Biochemist: The target is a DUF1398 domain-containing protein from Salmonella enterica: MKSNRKLIKVNSTPNTQLIKLTSAKHFSGEHSYEKYCTDLATAGVFKWIVELNQKTRQYWSKDNKLLYIENVVMPL

The starting binder is a nanobody: QVQLQESGGGLVQPGGSLRLSCAASGSIGSLDIMGWYRQAPGKQREQVATITSGGNINYADSVKGRFTISRDNAKNTVYLQMNSLKPEDTAVYYCNAEWRIRPPMSLTSWGQGTQVTVSS

Backbone model:
Amino acid sequence: MKSNRKLIKVNSTPNTQLIKLTSAKHFSGEHSYEKYCTDLATAGVFKWIVELNQKTRQYWSKDNKLLYIENVVMPL
Amino acid sequence: QVQLQESGGGLVQPGGSLRLSCAASGSIGSLDIMGWYRQAPGKQREQVATITSGGNINYADSVKGRFTISRDNAKNTVYLQMNSLKPEDTAVYYCNAEWRIRPPMSLTSWGQGTQVTVSS
């Protein structure tokens, strides 16, 4: 079986509470960006979008379902 | 920082035409997707048309054959040619752009909107 180093496995079962925790730990400085990405994939997040007008971060599943949305206090 | 500036809205009679323009300014990543969305009073915002930097286009069924999206990549500008306008096309039209930054993360921004009113 070939390594999936360039492909991030995304859990098919979303976990919104894990998304919330993962975000909090990363933006508090507790967890690195790499761990943030890995933990988000475990929580079912396929991608995230920062929307600059409303200053939100939106977490999306592989099926384009919005899983969690949070406010960004500062622009990225 | 990023700005989207729409222009070209107005009042037109049924069967008329309008051309919308939206210029994106600022350089924060690879500008990938530009498009037009609209929101009528009391309704949710809906996609009208999108175009990628590679030229892939999608239209809402309600506008196919009447609206044409196009793009000038050198000017970071998207256009919407709207022909055979109907009263149900009345809405605020918003420009949207999406930049690839660091997959799986992207950024998106919206313009302020331009009013299109189709009324006899």

How does it sit?

Structural biologist: The structures and binding effects here are computational predictions, with no measurements behind them. Numbering runs sequentially along each chain, not by an antibody scheme. The binder's CDR3 lies along the target strand running from Phe46 to Glu51 and the loop after it. Binder Pro104, Ser106 and Thr108 make backbone hydrogen bonds with target Trp48, Val50 and Leu52, as in a β-sheet. Binder Arg102 rests against Tyr33 in a target helix. From the framework, Val2 meets target Leu52, and Trp110 meets target Glu51 and Asn53.

Biochemist: Is E98L, in CDR3, a favourable change?

Structural biologist: Yes, it is predicted to be favourable. Binder Glu98 has no steady target contact, while leucine just grazes target Ile49. So light a touch explains little, though removing a charge beside a hydrophobic residue may help. This candidate becomes the parent sequence.

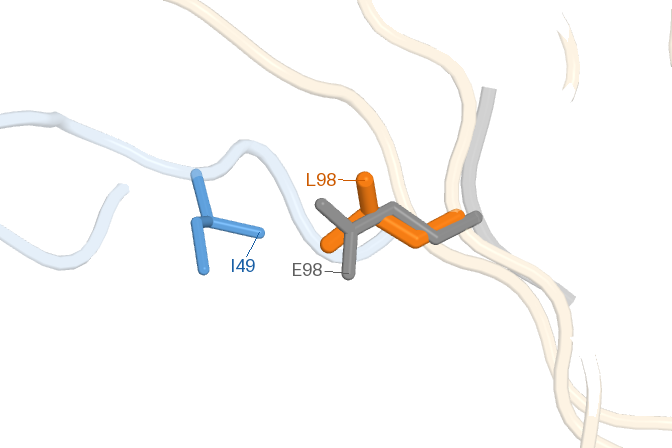
E98L beside target Ile49, with the old side chain gray, the new one orange and target residues blue. The close-ups each come from a single predicted structure, whose polar contacts are dashed; the discussion ignores those that don't recur across predictions.

Biochemist: What is the expected effect of L107F?

Structural biologist: Essentially none on predicted binding. Leucine and phenylalanine both lie against target Val50 and Leu52, so the ring finds no new partner. The parent sequence keeps leucine.

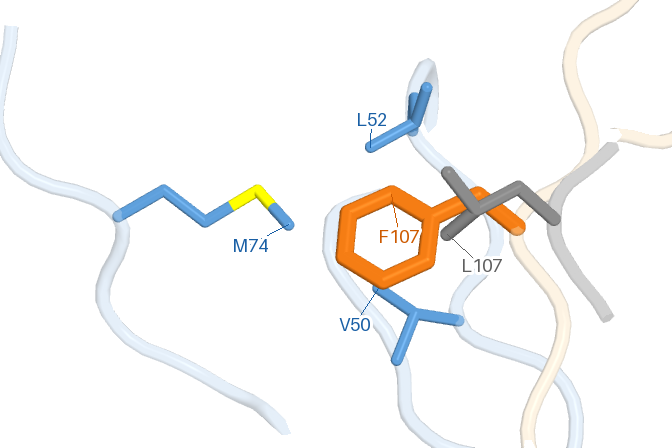
L107F with target Val50, Leu52 and Met74.

Biochemist: Does L107I hurt or help?

Structural biologist: Neither, in the model. Isoleucine keeps target Leu52 and gives up Val50, suggesting that this Val50 contact is dispensable. The mutation is not kept.

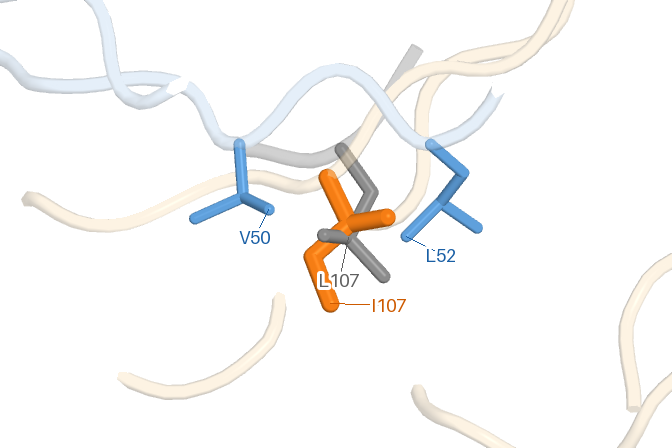
L107I with target Val50 and Leu52.

Biochemist: How does T108E affect the thermodynamic favourability of binding?

Structural biologist: It is predicted to fall sharply. Binder Thr108 sits against target Ile49 and Glu51 while its backbone bonds to Val50 and Leu52. With glutamate, no reliable bound arrangement emerges. Threonine's branched side chain probably suits the strand pairing, and a negative charge may also repel target Glu51. Threonine stays.

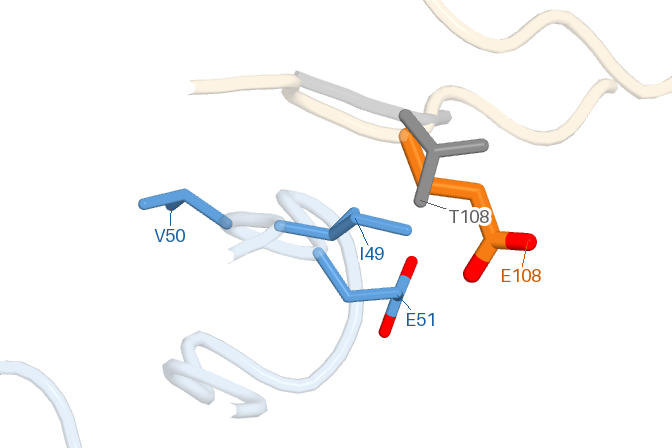
T108E laid onto the parent's pose, with target Ile49, Val50 and Glu51.

Biochemist: Does S109T favour or disfavour binding?

Structural biologist: The prediction is that it does neither. Both hydroxyl-bearing residues touch target Leu52 and hydrogen-bond to Asn53. Binder Leu107 slips off target Val50, again at no evident cost. Serine remains.

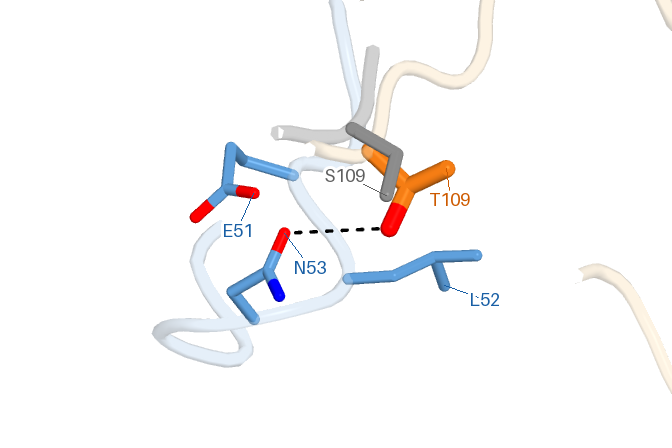
S109T with target Glu51, Leu52 and Asn53.

Biochemist: How do you rate R102K, S106P, T108N and S109N together?

Structural biologist: They hurt predicted binding badly. The parent uses these positions to reach target Tyr33 and the stretch from Trp48 to Asn53, but this candidate cannot be placed with confidence. Proline lacks the amide hydrogen that binder Ser106 can offer the target strand, making it a suspect, although four simultaneous mutations prevent assigning blame. All are dropped.

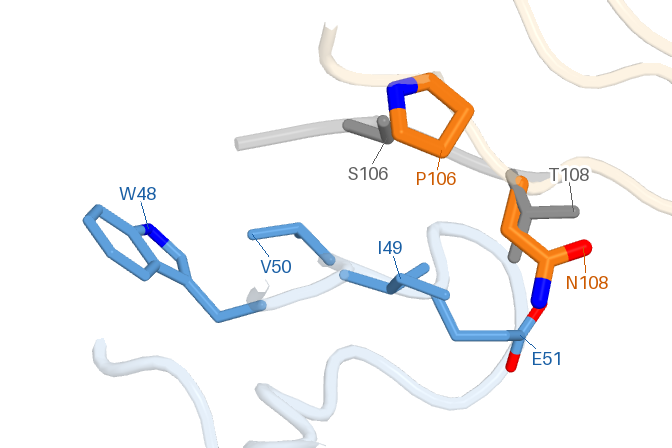
T108N and S106P laid onto the parent's pose, with target Trp48, Ile49, Val50 and Glu51.

Biochemist: Is M105Q favourable?

Structural biologist: It is computed to be neutral. Binder Met105 contacts target Trp48 and Val50. Glutamine loses Val50 but stays against Trp48 and hydrogen-bonds to it, perhaps an even trade. The parent sequence is unchanged.

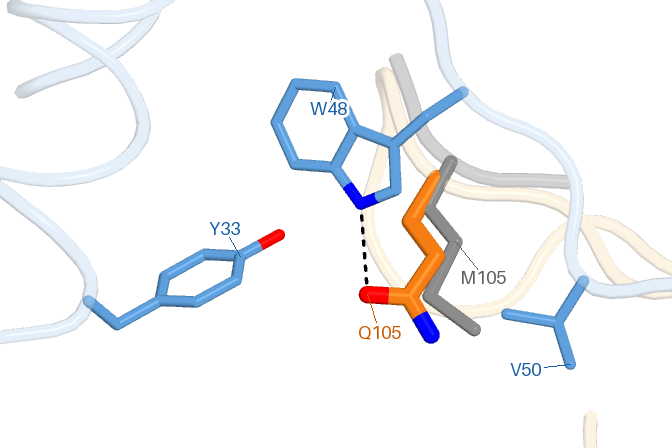
M105Q with target Tyr33, Trp48 and Val50.

Biochemist: What should we expect from L98Y, R102Y, P104L and T108H?

Structural biologist: They are expected to diminish binding. Binder Tyr98 meets target Ile49 more fully, and Tyr102 still contacts Tyr33. Binder Leu104 keeps Trp48 and exchanges Lys47 for Cys37. Binder His108 retains the backbone bonds and Glu51 but loses Ile49. That loss may matter, but no mutation is isolated here, and none is kept.

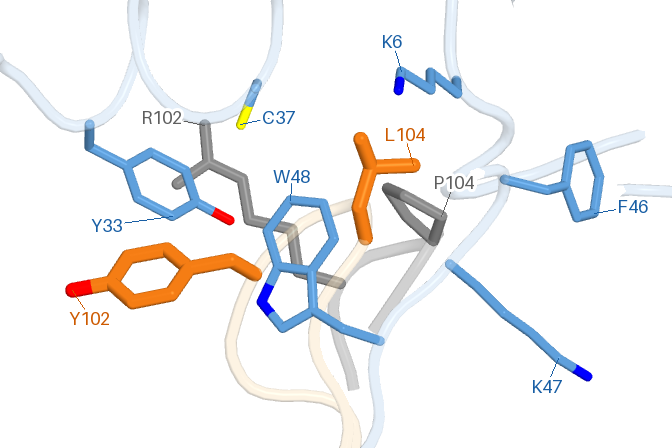
P104L and R102Y with target residues including Tyr33, Cys37, Lys47 and Trp48.

Biochemist: Do P104R, M105I, S106Q and L107K hurt or help?

Structural biologist: They hurt greatly, by prediction. This binder stretch normally pairs with the target strand and covers Trp48, Val50 and Leu52. The candidate has no dependable pose, so its contacts cannot be read. Two new positive charges on a largely hydrophobic surface near target Lys47 are one possible cause. The parent sequence stands.

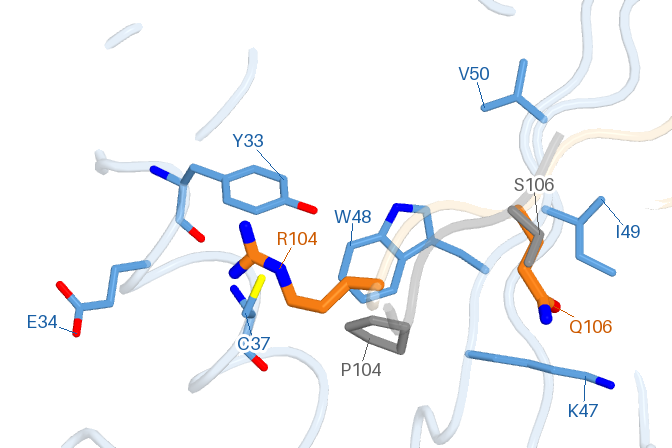
P104R and S106Q laid onto the parent's pose, with target residues including Lys47, Trp48, Ile49 and Val50.

Biochemist: What does P104F do to the favourability of binding?

Structural biologist: It goes up in the prediction. Binder Pro104 contacts target Lys47 and Trp48. Phenylalanine keeps Trp48 and the backbone bond to it, and reaches Ile8 in place of Lys47. The backbone of binder Pro103 also gains a hydrogen bond to target Tyr33. The ring plausibly covers more hydrophobic surface. P104F joins E98L in the parent sequence.

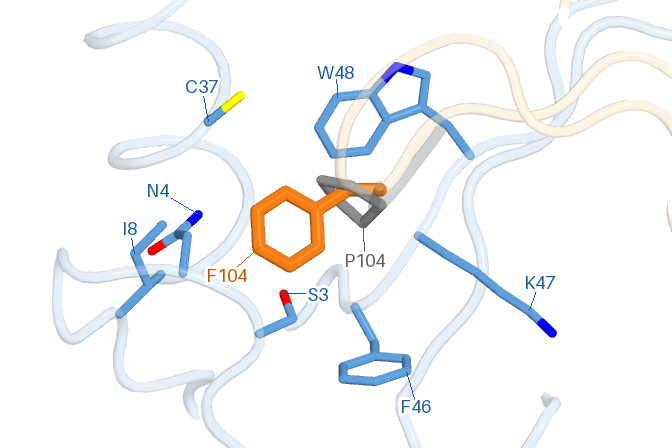
P104F with target residues including Ile8, Phe46, Lys47 and Trp48.

Biochemist: Does R100A favour or disfavour binding?

Structural biologist: Neither, as modelled. Although it lies in CDR3, position 100 makes no lasting target contact as arginine or alanine. Arginine stays.

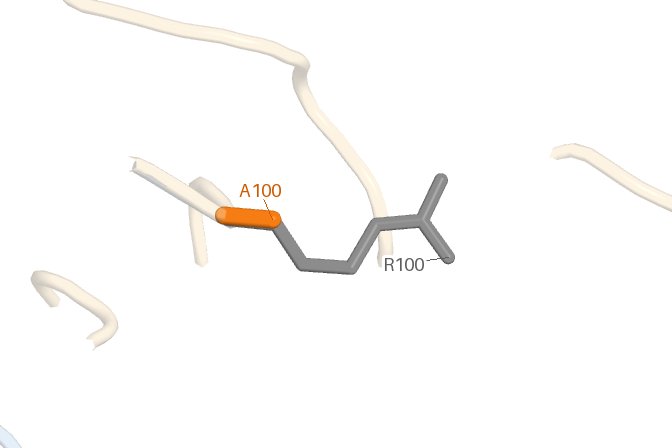
R100A, with no target residue near enough to be drawn.

Biochemist: And your rating of I28P, in CDR1?

Structural biologist: Neutral for predicted binding. Binder Ile28 only brushes target Leu76, and proline loses that touch, which apparently contributes little. It is not carried forward.

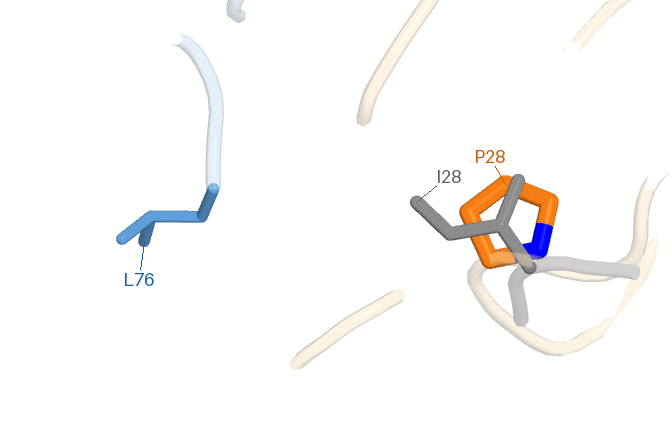
I28P with target Leu76.

Biochemist: Is R102I a favourable change?

Structural biologist: No, it is predicted to be unfavourable. Isoleucine still meets target Tyr33, but binder Pro103 loses its hydrogen bond there, and Phe104 shifts from target Ile8 to Phe46. Arginine may suit the tyrosine ring better, since its flat, charged end can stack on aromatics, though the contacts don't establish that. Arg102 is retained.

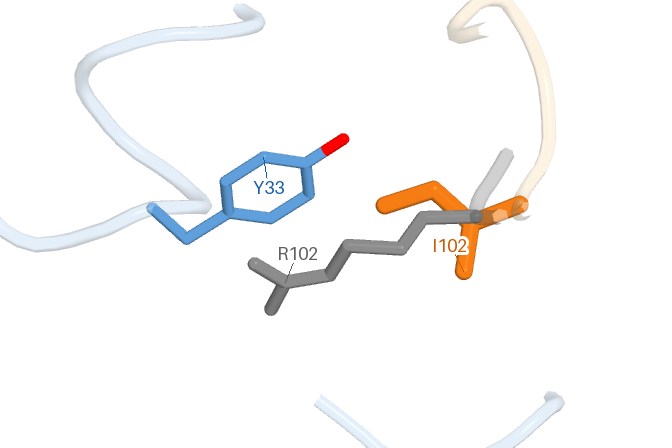
R102I with target Tyr33.

Biochemist: What effect is expected from S106L?

Structural biologist: No appreciable effect is expected. Leucine preserves serine's backbone bonds to target Trp48 and Val50 and adds contact with Ile49, while binder Leu107 loses Val50. There is evidently room for a larger side chain, but the parent sequence keeps serine.

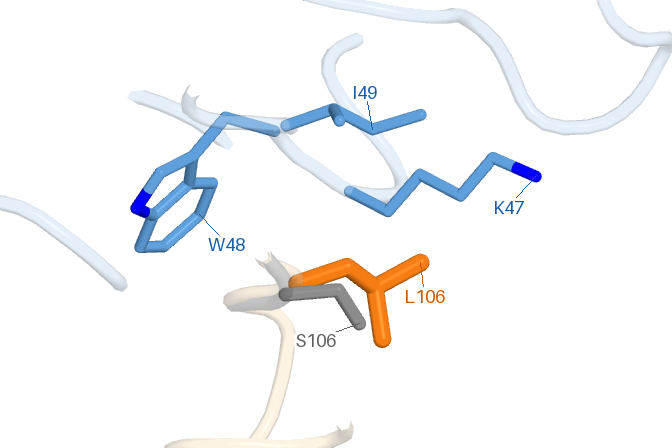
S106L with target Lys47, Trp48 and Ile49.

Biochemist: Do M105Y, S106Y, L107I and S109Y hurt or help?

Structural biologist: Together they help predicted binding. Binder Tyr105 contacts target Trp48, as methionine does. Tyr106 keeps the backbone bonds and adds packing against target Lys47 and Ile49. Ile107 holds target Leu52 without Val50, and Tyr109 lies on Leu52 and Asn53, giving up serine's hydrogen bond. Binder Phe104 gains target Phe46 and Lys47 but leaves Ile8, and Pro103 loses its bond to Tyr33.

Broader aromatic coverage of the strand may explain the gain. L107I alone is neutral in an earlier parent, and no tyrosine can be credited individually. All four enter the parent sequence.

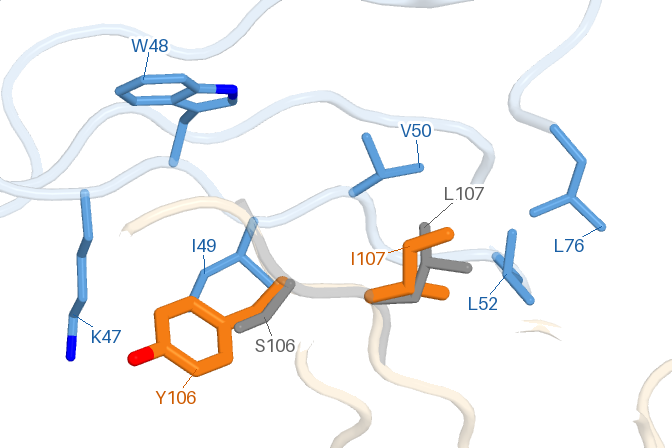
S106Y and L107I with target residues including Lys47, Ile49, Val50 and Leu52.

Biochemist: How do F104L, Y105H, Y106H and T108A affect the favourability of binding?

Structural biologist: It drops steeply in the model. Binder Leu104 keeps target Trp48 but loses Phe46 and Lys47, and both histidines retain the tyrosines' partners. Binder Ala108 loses target Ile49, although Leu98 now packs there. The backbone bonds all survive, so thinner side-chain packing is a likely cause, with no single mutation singled out. The candidate is set aside.

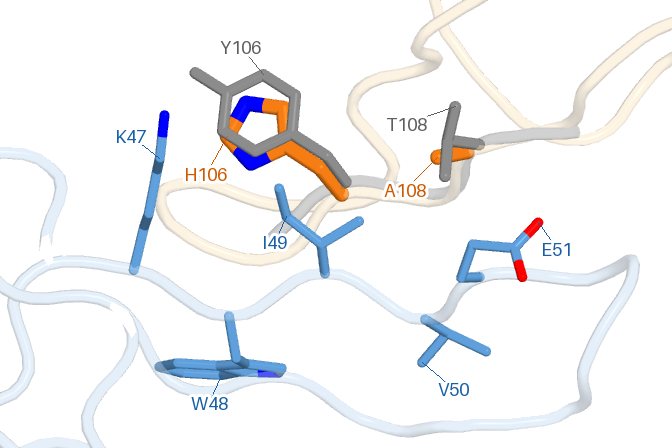
Y106H and T108A with target Lys47, Trp48, Ile49, Val50 and Glu51.

Biochemist: Which design is best overall?

Structural biologist: The one carrying E98L, P104F, M105Y, S106Y, L107I and S109Y: QVQLQESGGGLVQPGGSLRLSCAASGSIGSLDIMGWYRQAPGKQREQVATITSGGNINYADSVKGRFTISRDNAKNTVYLQMNSLKPEDTAVYYCNALWRIRPFYYITYWGQGTQVTVSS

It is predicted to bind far better than the starting design, with a confidently modelled interface.

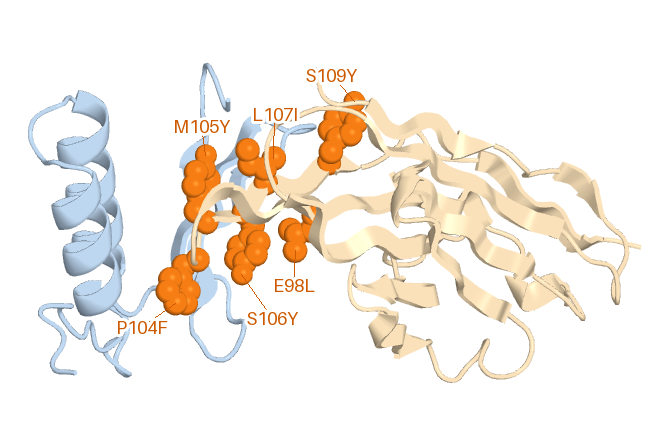
The final complex, with the target pale blue, the binder pale orange and the mutated side chains as orange spheres.

Biochemist: So what does this target want from a binder?

Structural biologist: The predictions favour a CDR3 whose backbone at 104, 106 and 108 pairs with target Trp48, Val50 and Leu52, with side chains covering that strand. They favour phenylalanine at 104 beside target Trp48, arginine at 102 against Tyr33, and compact threonine at 108 against Ile49 and Glu51. Leucine beats glutamate at 98. Position 107 accepts several hydrophobic residues against target Leu52, and tyrosines at 105, 106 and 109 do well as a group. The substitutions at 28 and 100 make little difference.

The predictions argue against replacing Thr108 or Arg102, since every candidate that does so fares worse. Proline at 106, positive charges at 104 and 107, and smaller replacements for the aromatics are also best avoided, though that evidence comes only from combined mutations.